Mutating an antibody Fv against a Microbacterium DUF1905 protein

The site on this DUF1905 domain-containing protein posed a problem of mixed chemistry. An antibody had to cover aromatic side chains on a set of strands while also accommodating a glycine-rich loop bearing tyrosine, phenylalanine and charged arginine.

Target: MADPRLEVYRRDQVYPVRMIIEFDGDVFRWDAREDSAWFFTAVPPELSEEIREIPRPYRGFGSVRVRAQIGGSEWSTSIFPGSSGSYVLPLKKKVRDAESLVEGGPVSVRLEVLDG

Starting Fv: VH: QVQLTESGPGLVAPSQSLSITCTVSGFSLSRSLVHWVRQPPGKGLEWLVVIWADGDTNYNSALKSRLSISKDNSKSQVFLKMNSLQTDDTAMYYCARMGYDNYWGQGTTLTVSS VL: DIELTQSPATLSVTPGDSVSLSCRASQSIGLYFHWYQQKSHESPRLLIKYVLFRESGIPSRFSGSGSGTDFTLSINSVETEDFGMYFCQQLQDGKVTFGGGTKLEIK

Predicted structure:
């Protein structure tokens, strides 16, 4: 079953593995104490499972390096395994301001999974 | 099912060398990493070294001149060597897979004493 | 090289109290920061990864917060099973640093 938002190479390919994911999500806040607030959007569960299954060297706490694009903003970062098993993408203030992202509002994301 | 088990000499005289082994099961050393961490009695955790799947390594800078790590993937074993032991090297030594799945051995005690 | 400074060294509390444990990094580290618990005669146990995310099986009374150089582990309504040592950890550039630890003990 093909996911029209998922562009992947066959699973039997070896390095470099290229995966490009597009999805719509919501901006949510993971409230930190007084002097900071972390904002995220979640990678859908099905796509998170696809990312987890990519064969790659195991080098840390399960974060995955990505090239992220939202609107006109494009940057390199990591996605992190959240408490529910879905990966989360941090949305830094510069990107939120540039793309008018607000808590509870929508976001459209393109991620290219990088080699680890 | 993932398990790490440390084994070592227990008691060593000052100026001698330590050789301890971490035996792993439930995962492959060709695809995963292992760390060594020590803890002196009543004190905190001190990271020593990591060896990655591809054999790349990184060492605690303060201890690098005395440490070496190696592994045998076919035997599922990681080896830690430390030279020029002193009494303050007395500690519990752990091997661990610190990452997405977090697993620690039970540790093996080293006492450096006359 | 990054140093982690934990405070206080010892925190004496009565069960039911809520507490905060502090860890300060010598330079900004973002989300590459984790908390461990170690009970007497046990190996360390991961509590919270990436500043914020509780490991599976960790009670909801534990939470993490912070950013940049200042990080906090909070325990709402301490239970008797929570007494022990707490260590912060960071990983950057393939090197690991632990803080010196905070002992949480019964008053």
């Amino acid at each position: 079953m093909a996911d029209p938002r998922l562009e992947v190479y066959r699973r039997d390919q070896v390095y470099p593995v290229r995966m490009i994911i597009e999805f719509d999500g919501d901006v949510f806040r993971w409230d930190a104490r007084e002097d900071s607030a972390w904002f995220f959007t979640a990678v859908p569960p099905e796509l998170s499972e696809e990312i987890r299954e990519i064969p790659r060297p195991y080098r840390g706490f399960g974060s995955v390096r990505v090239r992220a694009q939202i609107g006109g903003s494009e940057w390199s970062t990591s996605i992190f395994p959240g408490s529910s098993g879905s990966y989360v993408l941090p949305l830094k203030k510069k990107v939120r301001d540039a793309e008018s992202l607000v808590e509870g509002g929508p976001v459209s994301v393109r991620l290219e999974v990088l080699d680890g | 099912q993932v398990q790490l088990t440390e084994s070592g000499p227990g008691l060593v005289a000052p100026s001698q060398s330590l050789s301890i082994t971490c035996t792993v099961s439930g995962f492959s050393l060709s695809r995963s990493l292992v760390h060594w961490v020590r803890q002196p009695p009543g004190k905190g955790l001190e990271w020593l070294v990591v060896i990655w799947a591809d054999g790349d390594t990184n060492y605690n800078s303060a201890l690098k001149s005395r440490l070496s790590i190696s592994k045998d993937n076919s035997k599922s074993q990681v080896f830690l060597k430390m030279n020029s032991l002193q009494t303050d090297d007395t500690a519990m030594y752990y091997c661990a897979r610190m990452g997405y799945d977090n697993y620690w051995g039970q540790g093996t005690t080293l006492t450096v004493s006359s | 090289d990054i140093e982690l400074t934990q405070s206080p060294a010892t925190l004496s509390v009565t069960p039911g109290d809520s507490v905060s444990l502090s860890c300060r990094a010598s330079q900004s580290i973002g989300l590459y920061f984790h908390w461990y618990q170690q009970k007497s005669h046990e190996s360390p146990r991961l509590l919270i990864k990436y500043v914020l995310f509780r490991e599976s099986g960790i009670p909801s009374r534990f939470s993490g917060s912070g950013s940049g150089t200042d990080f906090t582990l909070s325990i709402n309504s301490v239970e008797t099973e929570d007494f022990g040592m707490y260590f912060c950890q960071q990983l950057q550039d393939g090197k690991v640093t632990f803080g010196g630890g905070t002992k949480l003990e019964i008053k």

All structures and binding outcomes here came from computed predictions, with nothing measured. Binder residues are marked HC (heavy chain) or LC (light chain) and numbered sequentially along each chain, while unmarked residues belong to the target. The starting Fv served as the first lead.

Relative to that lead, tryptophan in place of LC Phe53 weakened the predicted association. The phenylalanine, in CDR-L2, had rested against Trp30, Phe40 and Gly82. The variant could not be placed reliably, and the larger indole may have crowded this patch.

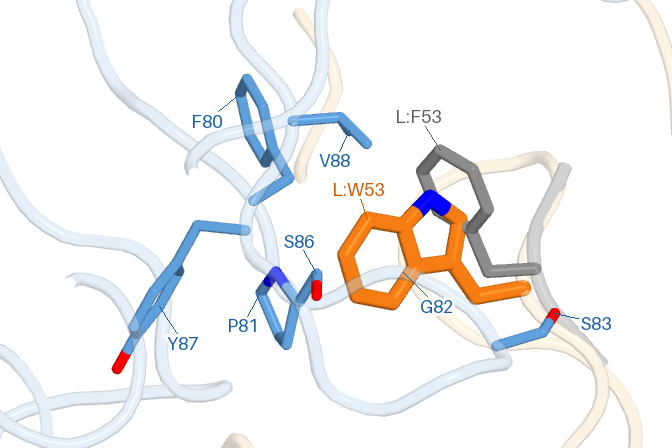
Tryptophan (orange) in place of LC Phe53 (gray), overlaid on the earlier pose near target Phe80, Gly82 and Val88 (blue). Throughout, dashed lines are the polar contacts of just the one model drawn; the text goes by what most predictions agree on, which may be fewer bonds.

The next variant carried arginine in place of LC Tyr32, and its predicted affinity decreased. This CDR-L1 tyrosine had hydrogen-bonded to Ser78 while lying against Phe80. A flexible cation probably could not do both jobs, and no dependable pose emerged.

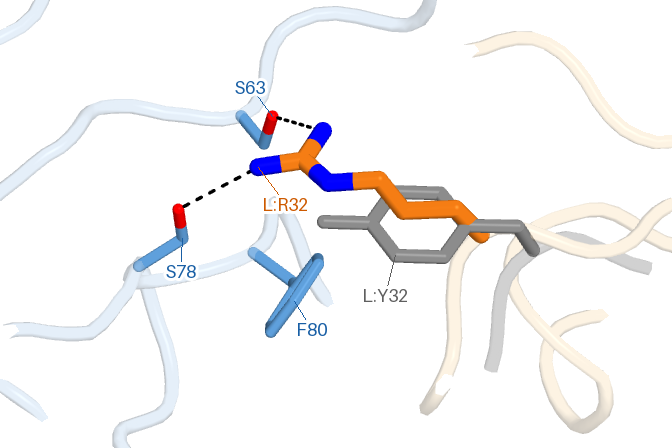
Arginine in place of LC Tyr32, near Ser63, Ser78 and Phe80.

Phenylalanine in place of HC Leu33, lysine in place of HC Arg97, serine in place of LC Tyr32 and tyrosine in place of LC Leu52 together seemed to hurt modelled binding. The HC residues had lain by Tyr58, and the LC residues on the aromatic strands. With the pose uncertain, no single mutation could be blamed.

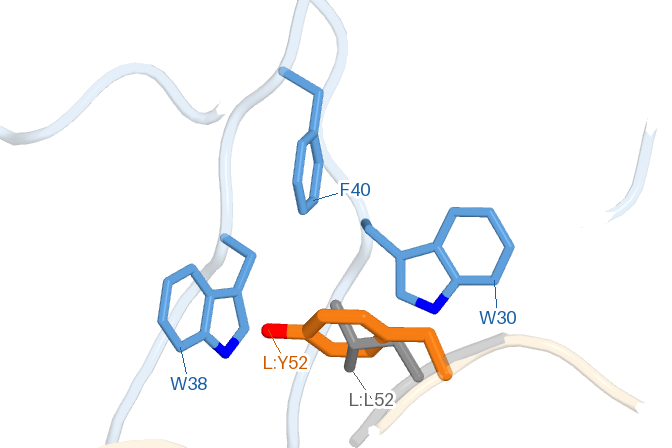
Tyrosine in place of LC Leu52, overlaid on the earlier pose near Trp30, Trp38 and Phe40.

Methionine in place of LC Leu52 was examined next, and it diminished predicted binding. The leucine had nestled among Trp30, Trp38 and Phe40. Methionine is similarly hydrophobic, yet it gave no reliable pose, suggesting that leucine's compact, branched shape mattered.

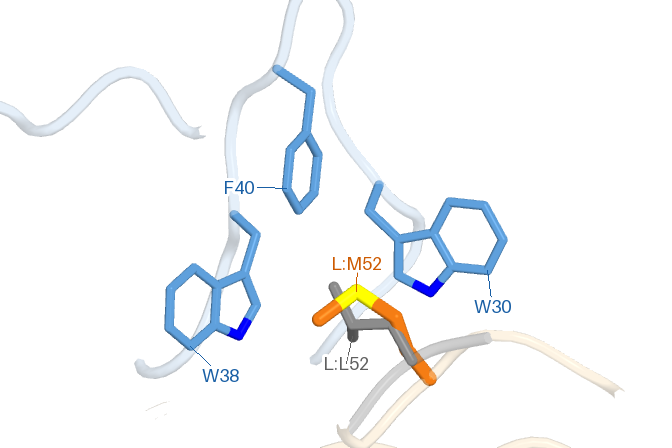
Methionine in place of LC Leu52, near Trp30, Trp38 and Phe40.

With alanine in place of HC Gly99, predicted binding was far stronger than the current lead's. The CDR-H3 glycine had only grazed Tyr58, Gly60 and Phe61, whereas alanine packed against Tyr58. Its methyl group plausibly filled a small gap and may also have steadied the loop. This variant became the current lead.

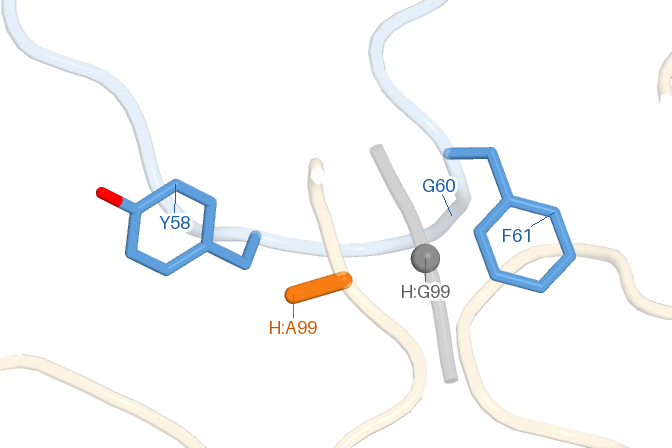
Alanine in place of HC Gly99, near Tyr58, Gly60 and Phe61.

Relative to the new lead, phenylalanine in place of LC Leu31 greatly weakened the computed association. The CDR-L1 leucine had fitted among Trp38, Phe40, Phe80 and Pro90. The variant found no convincing pose, perhaps because a rigid ring was too bulky for that space.

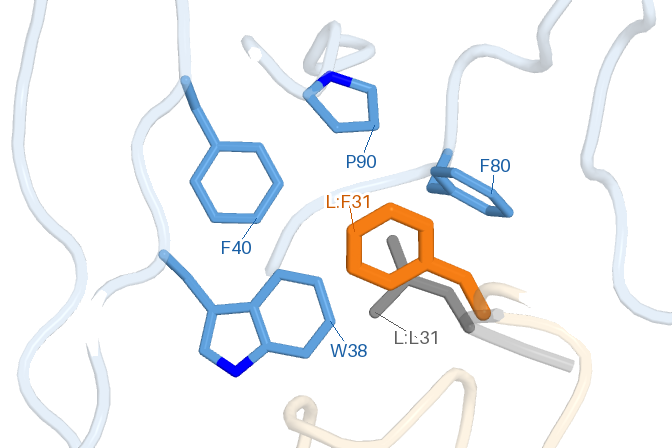
Phenylalanine in place of LC Leu31, near Trp38, Phe40, Phe80 and Pro90.

For the variant with phenylalanine in place of LC Tyr50 and tyrosine in place of LC Gly94, predicted affinity increased. LC Phe50 gave up hydrogen bonds to Ser63 and the backbone from Phe61 to Ser63, but still packed against Phe61, Ser63, Phe80 and Pro81. Where the CDR-L3 glycine had merely brushed Arg59, LC Tyr94 lay against it and hydrogen-bonded to the Gly116 backbone. Phe61 also exchanged LC His34 and LC Leu46 for HC His35. Neither mutation could be credited alone, and both were carried forward.

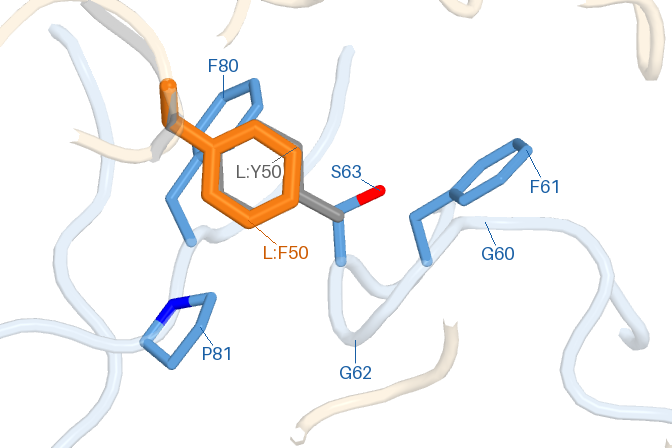
Phenylalanine in place of LC Tyr50, near Phe61, Ser63, Phe80 and Pro81.

Alanine in place of HC Arg31, valine in place of HC Leu33, glutamate in place of HC Trp52 and tyrosine in place of LC Phe53 seemed to hurt modelled binding badly, leaving no credible pose. The set shrank side chains beside Tyr58, removed an indole from Arg59 and added a hydroxyl to a largely nonpolar patch. Any of these might have contributed.

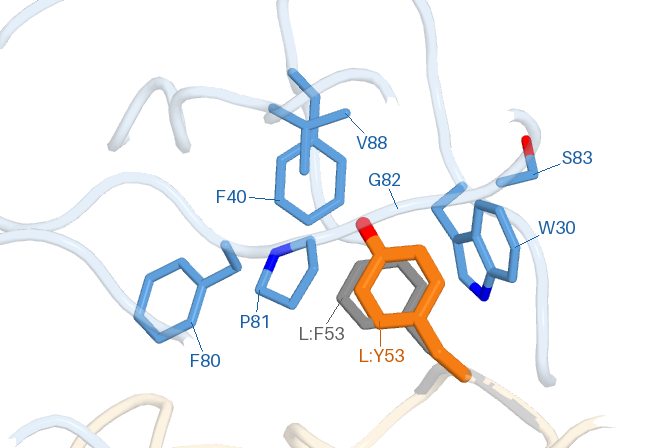
Tyrosine in place of LC Phe53, overlaid on the earlier pose near Trp30, Phe40, Gly82 and Val88.

The following step examined isoleucine in place of LC Leu91, and predicted binding was diminished. Both isomers touched Phe61 from CDR-L3, but the pose shifted. Phe61 returned to LC His34 and LC Leu46 and left HC His35, while LC Tyr94 lost Arg59. In this background, branching nearer the backbone may have disturbed the seating of the target loop.

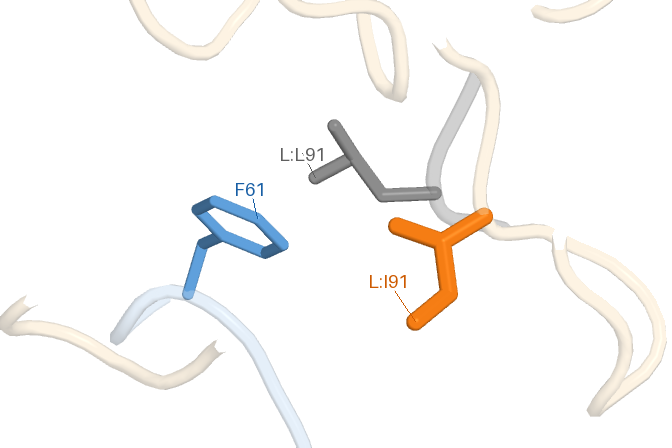
Isoleucine in place of LC Leu91, beside Phe61.

Against the current lead, arginine in place of HC Leu29 gave stronger predicted binding. Neither side chain made lasting contact with the target from this CDR-H1 position. However, HC Trp52 gained Tyr58, and HC Ala53 and HC Asp54 gained Pro57, suggesting an indirect adjustment of CDR-H2. The arginine was kept.

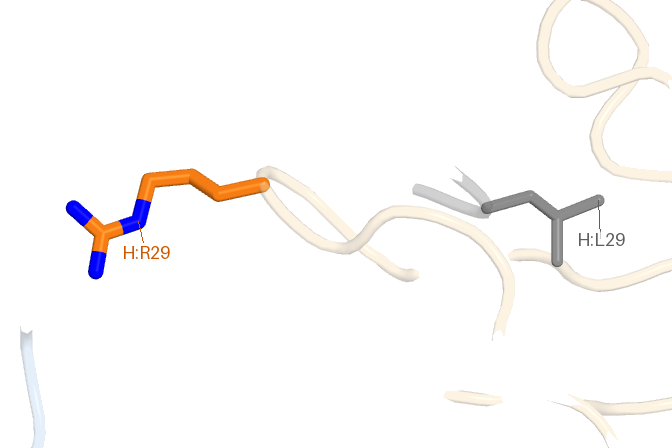
Arginine in place of HC Leu29, with the old binder overlaid on the new pose and no target residue close enough to draw.

Relative to that lead, isoleucine in place of LC Leu91 with lysine in place of LC Gln92 left the predicted association essentially unaltered. The isoleucine still met Phe61, and neither residue at LC 92 engaged the target. HC Val50 gained Phe61, and HC Trp52 traded Tyr58 packing for a hydrogen bond to its backbone and contact with Pro57. HC Met98 and HC Ala99 lost their packing. These exchanges apparently balanced, and the lead stood.

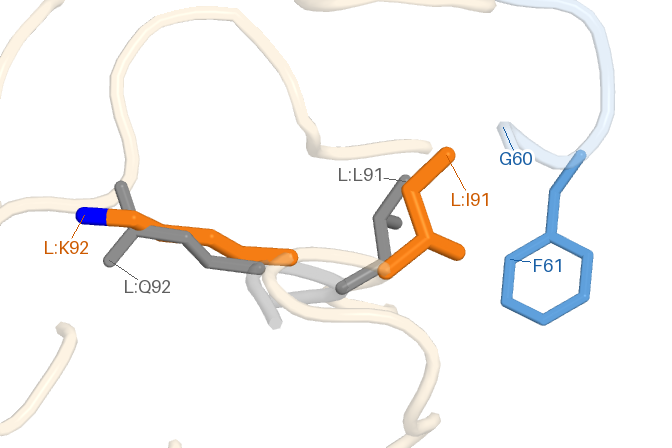
Isoleucine in place of LC Leu91 and lysine in place of LC Gln92, with Gly60 and Phe61.

Another variant had valine in place of HC Asp54, threonine in place of HC Arg97, leucine in place of HC Met98 and glutamate in place of LC Leu52. Its computed affinity fell sharply, and its pose was unresolved. It removed a salt bridge to Arg59, altered neighbours of Tyr58 and Phe61, and introduced a charge where leucine had sat among aromatic rings. The individual costs could not be separated.

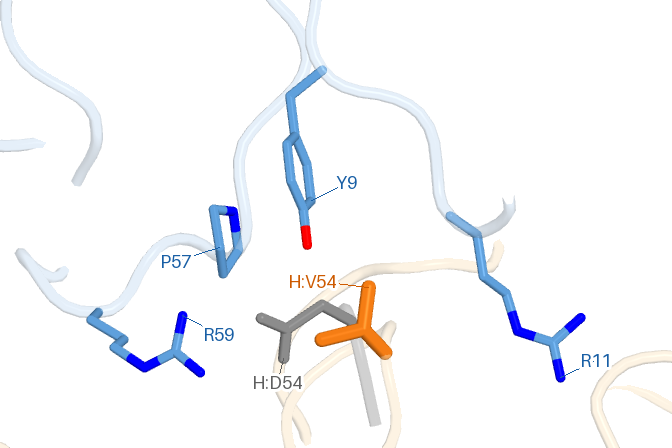
Valine in place of HC Asp54, overlaid on the earlier pose near Pro57 and Arg59.

Isoleucine in place of LC Leu91, now alone on the lead bearing HC Arg29, seemed to hurt predicted binding severely. It still touched Phe61, but that ring gained LC His34 and lost HC His35 and HC Trp52, while HC Ala53 left Pro57. Since the pairing with LC Lys92 had been neutral on this same lead, the lysine apparently compensated, by a route the contacts did not reveal.

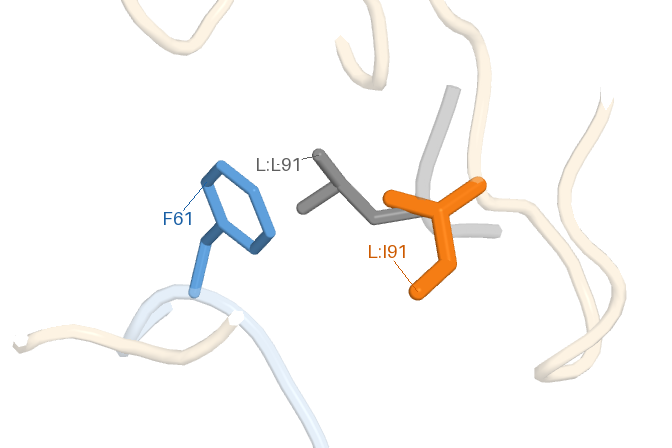
Isoleucine in place of LC Leu91, beside Phe61.

Arginine in place of HC Trp52 was then examined, and it diminished modelled binding. The indole had spanned Tyr58, Arg59 and Phe61, whereas arginine held no persistent contact. CDR-H2 lost Pro57, and Phe61 exchanged HC His35 for LC His34, LC Leu46 and LC Lys49. Loss of the broad ring, and possibly repulsion from Arg59, could explain the decline.

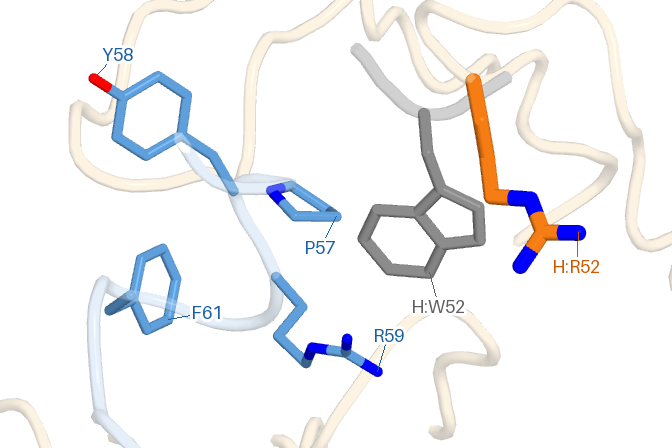
Arginine in place of HC Trp52, near Pro57, Tyr58, Arg59 and Phe61.

Threonine in place of LC Tyr94 was about equivalent to the current lead in predicted binding. It too packed against Arg59, so a ring appeared unnecessary there. A new hydrogen bond from the LC Arg54 backbone to Ser83 brought no net gain, and the tyrosine stayed.

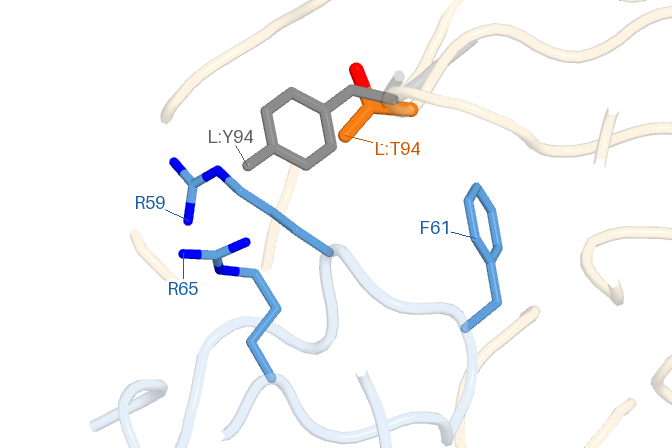
Threonine in place of LC Tyr94, near Arg59, Phe61 and Arg65.

Relative to the current lead, aspartate in place of HC Gly55, leucine in place of LC Ile29, isoleucine in place of LC Leu91 and lysine in place of LC Gln92 together strengthened the predicted association. Only LC 91 steadily touched the target, at Phe61 as before, so contacts did not explain the gain. Because the LC 91 and 92 pair had been neutral, one or both of the other mutations probably contributed. All four were carried forward.

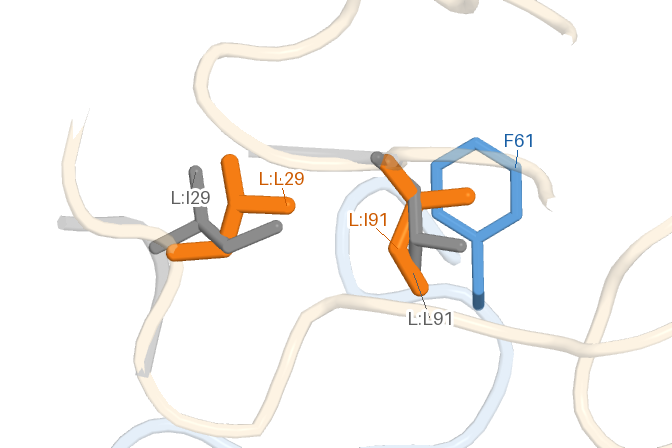
Isoleucine in place of LC Leu91 and leucine in place of LC Ile29, with Phe61.

With lysine in place of HC Arg29 and leucine in place of LC Tyr94, predicted affinity roughly matched the current lead's. The lysine preserved a positive charge away from the interface, and the leucine preserved packing on Arg59. Both positions appeared tolerant, and the lead was unchanged.

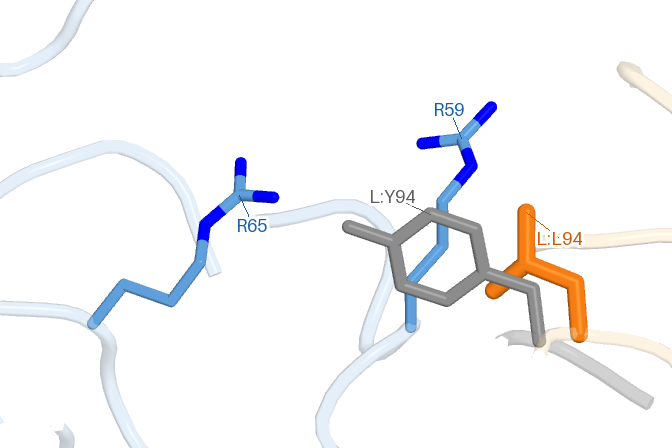
Leucine in place of LC Tyr94, near Arg59 and Arg65.

Aspartate in place of HC Ser30, asparagine in place of both HC Asp54 and HC Asp56, and isoleucine in place of LC Phe53 seemed to hurt predicted binding greatly. The serine had made no steady contact, but the original aspartates had formed salt bridges with Arg59, and the phenylalanine had covered Trp30, Phe40, Gly82 and Val88. No trustworthy pose remained, and losing either the charges or the ring could have been responsible.

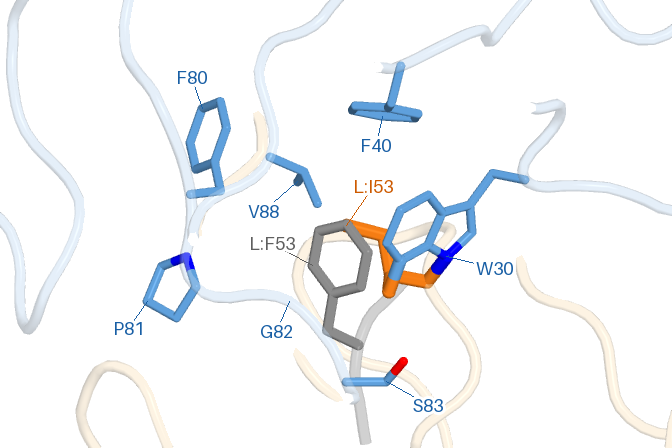
Isoleucine in place of LC Phe53, near Trp30, Phe40, Gly82 and Val88.

The best design overall was therefore the lead that carried Arg29, Asp55 and Ala99 on the HC, with Leu29, Phe50, Ile91, Lys92 and Tyr94 on the LC. It was predicted to bind far better than the start, through a confidently modelled interface.

Final Fv: VH: QVQLTESGPGLVAPSQSLSITCTVSGFSRSRSLVHWVRQPPGKGLEWLVVIWADDDTNYNSALKSRLSISKDNSKSQVFLKMNSLQTDDTAMYYCARMAYDNYWGQGTTLTVSS VL: DIELTQSPATLSVTPGDSVSLSCRASQSLGLYFHWYQQKSHESPRLLIKFVLFRESGIPSRFSGSGSGTDFTLSINSVETEDFGMYFCQQIKDYKVTFGGGTKLEIK

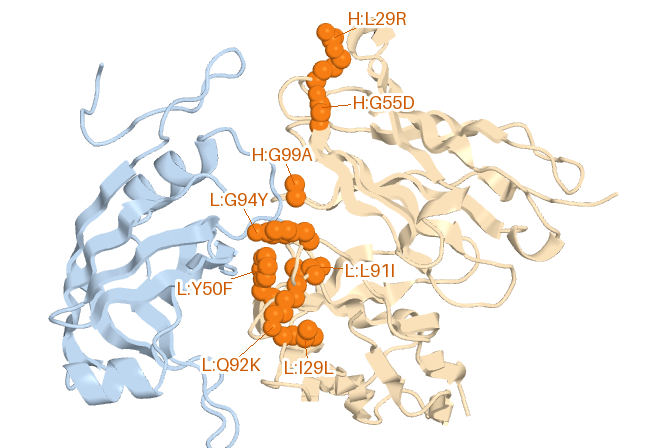
The final complex, with the target pale blue, the binder pale orange and side chains differing from the start as orange spheres.

On the target's aromatic face, the predictions favored closely fitted side chains: leucines at LC 31 and LC 52 against Trp38 and Phe40, phenylalanine at LC 53 by Trp30, and tyrosine at LC 32 for Ser78 and Phe80. Every variant that altered these positions fared worse, even with conservative replacements. LC 50 kept its packing with an aromatic ring and could do without the hydroxyl.

Along the target loop, the predictions favored alanine at HC 99 against Tyr58, tryptophan at HC 52, and Phe61 seated against HC His35. Aspartates at HC 54 and HC 56 complemented Arg59, though neither was tested alone, while LC 94 accepted tyrosine, threonine or leucine. Arginine at HC 29 helped without touching the target. The changes to avoid were extra bulk on the aromatic face, arginine at LC 32 or HC 52, and isoleucine at LC 91 without the accompanying LC Lys92.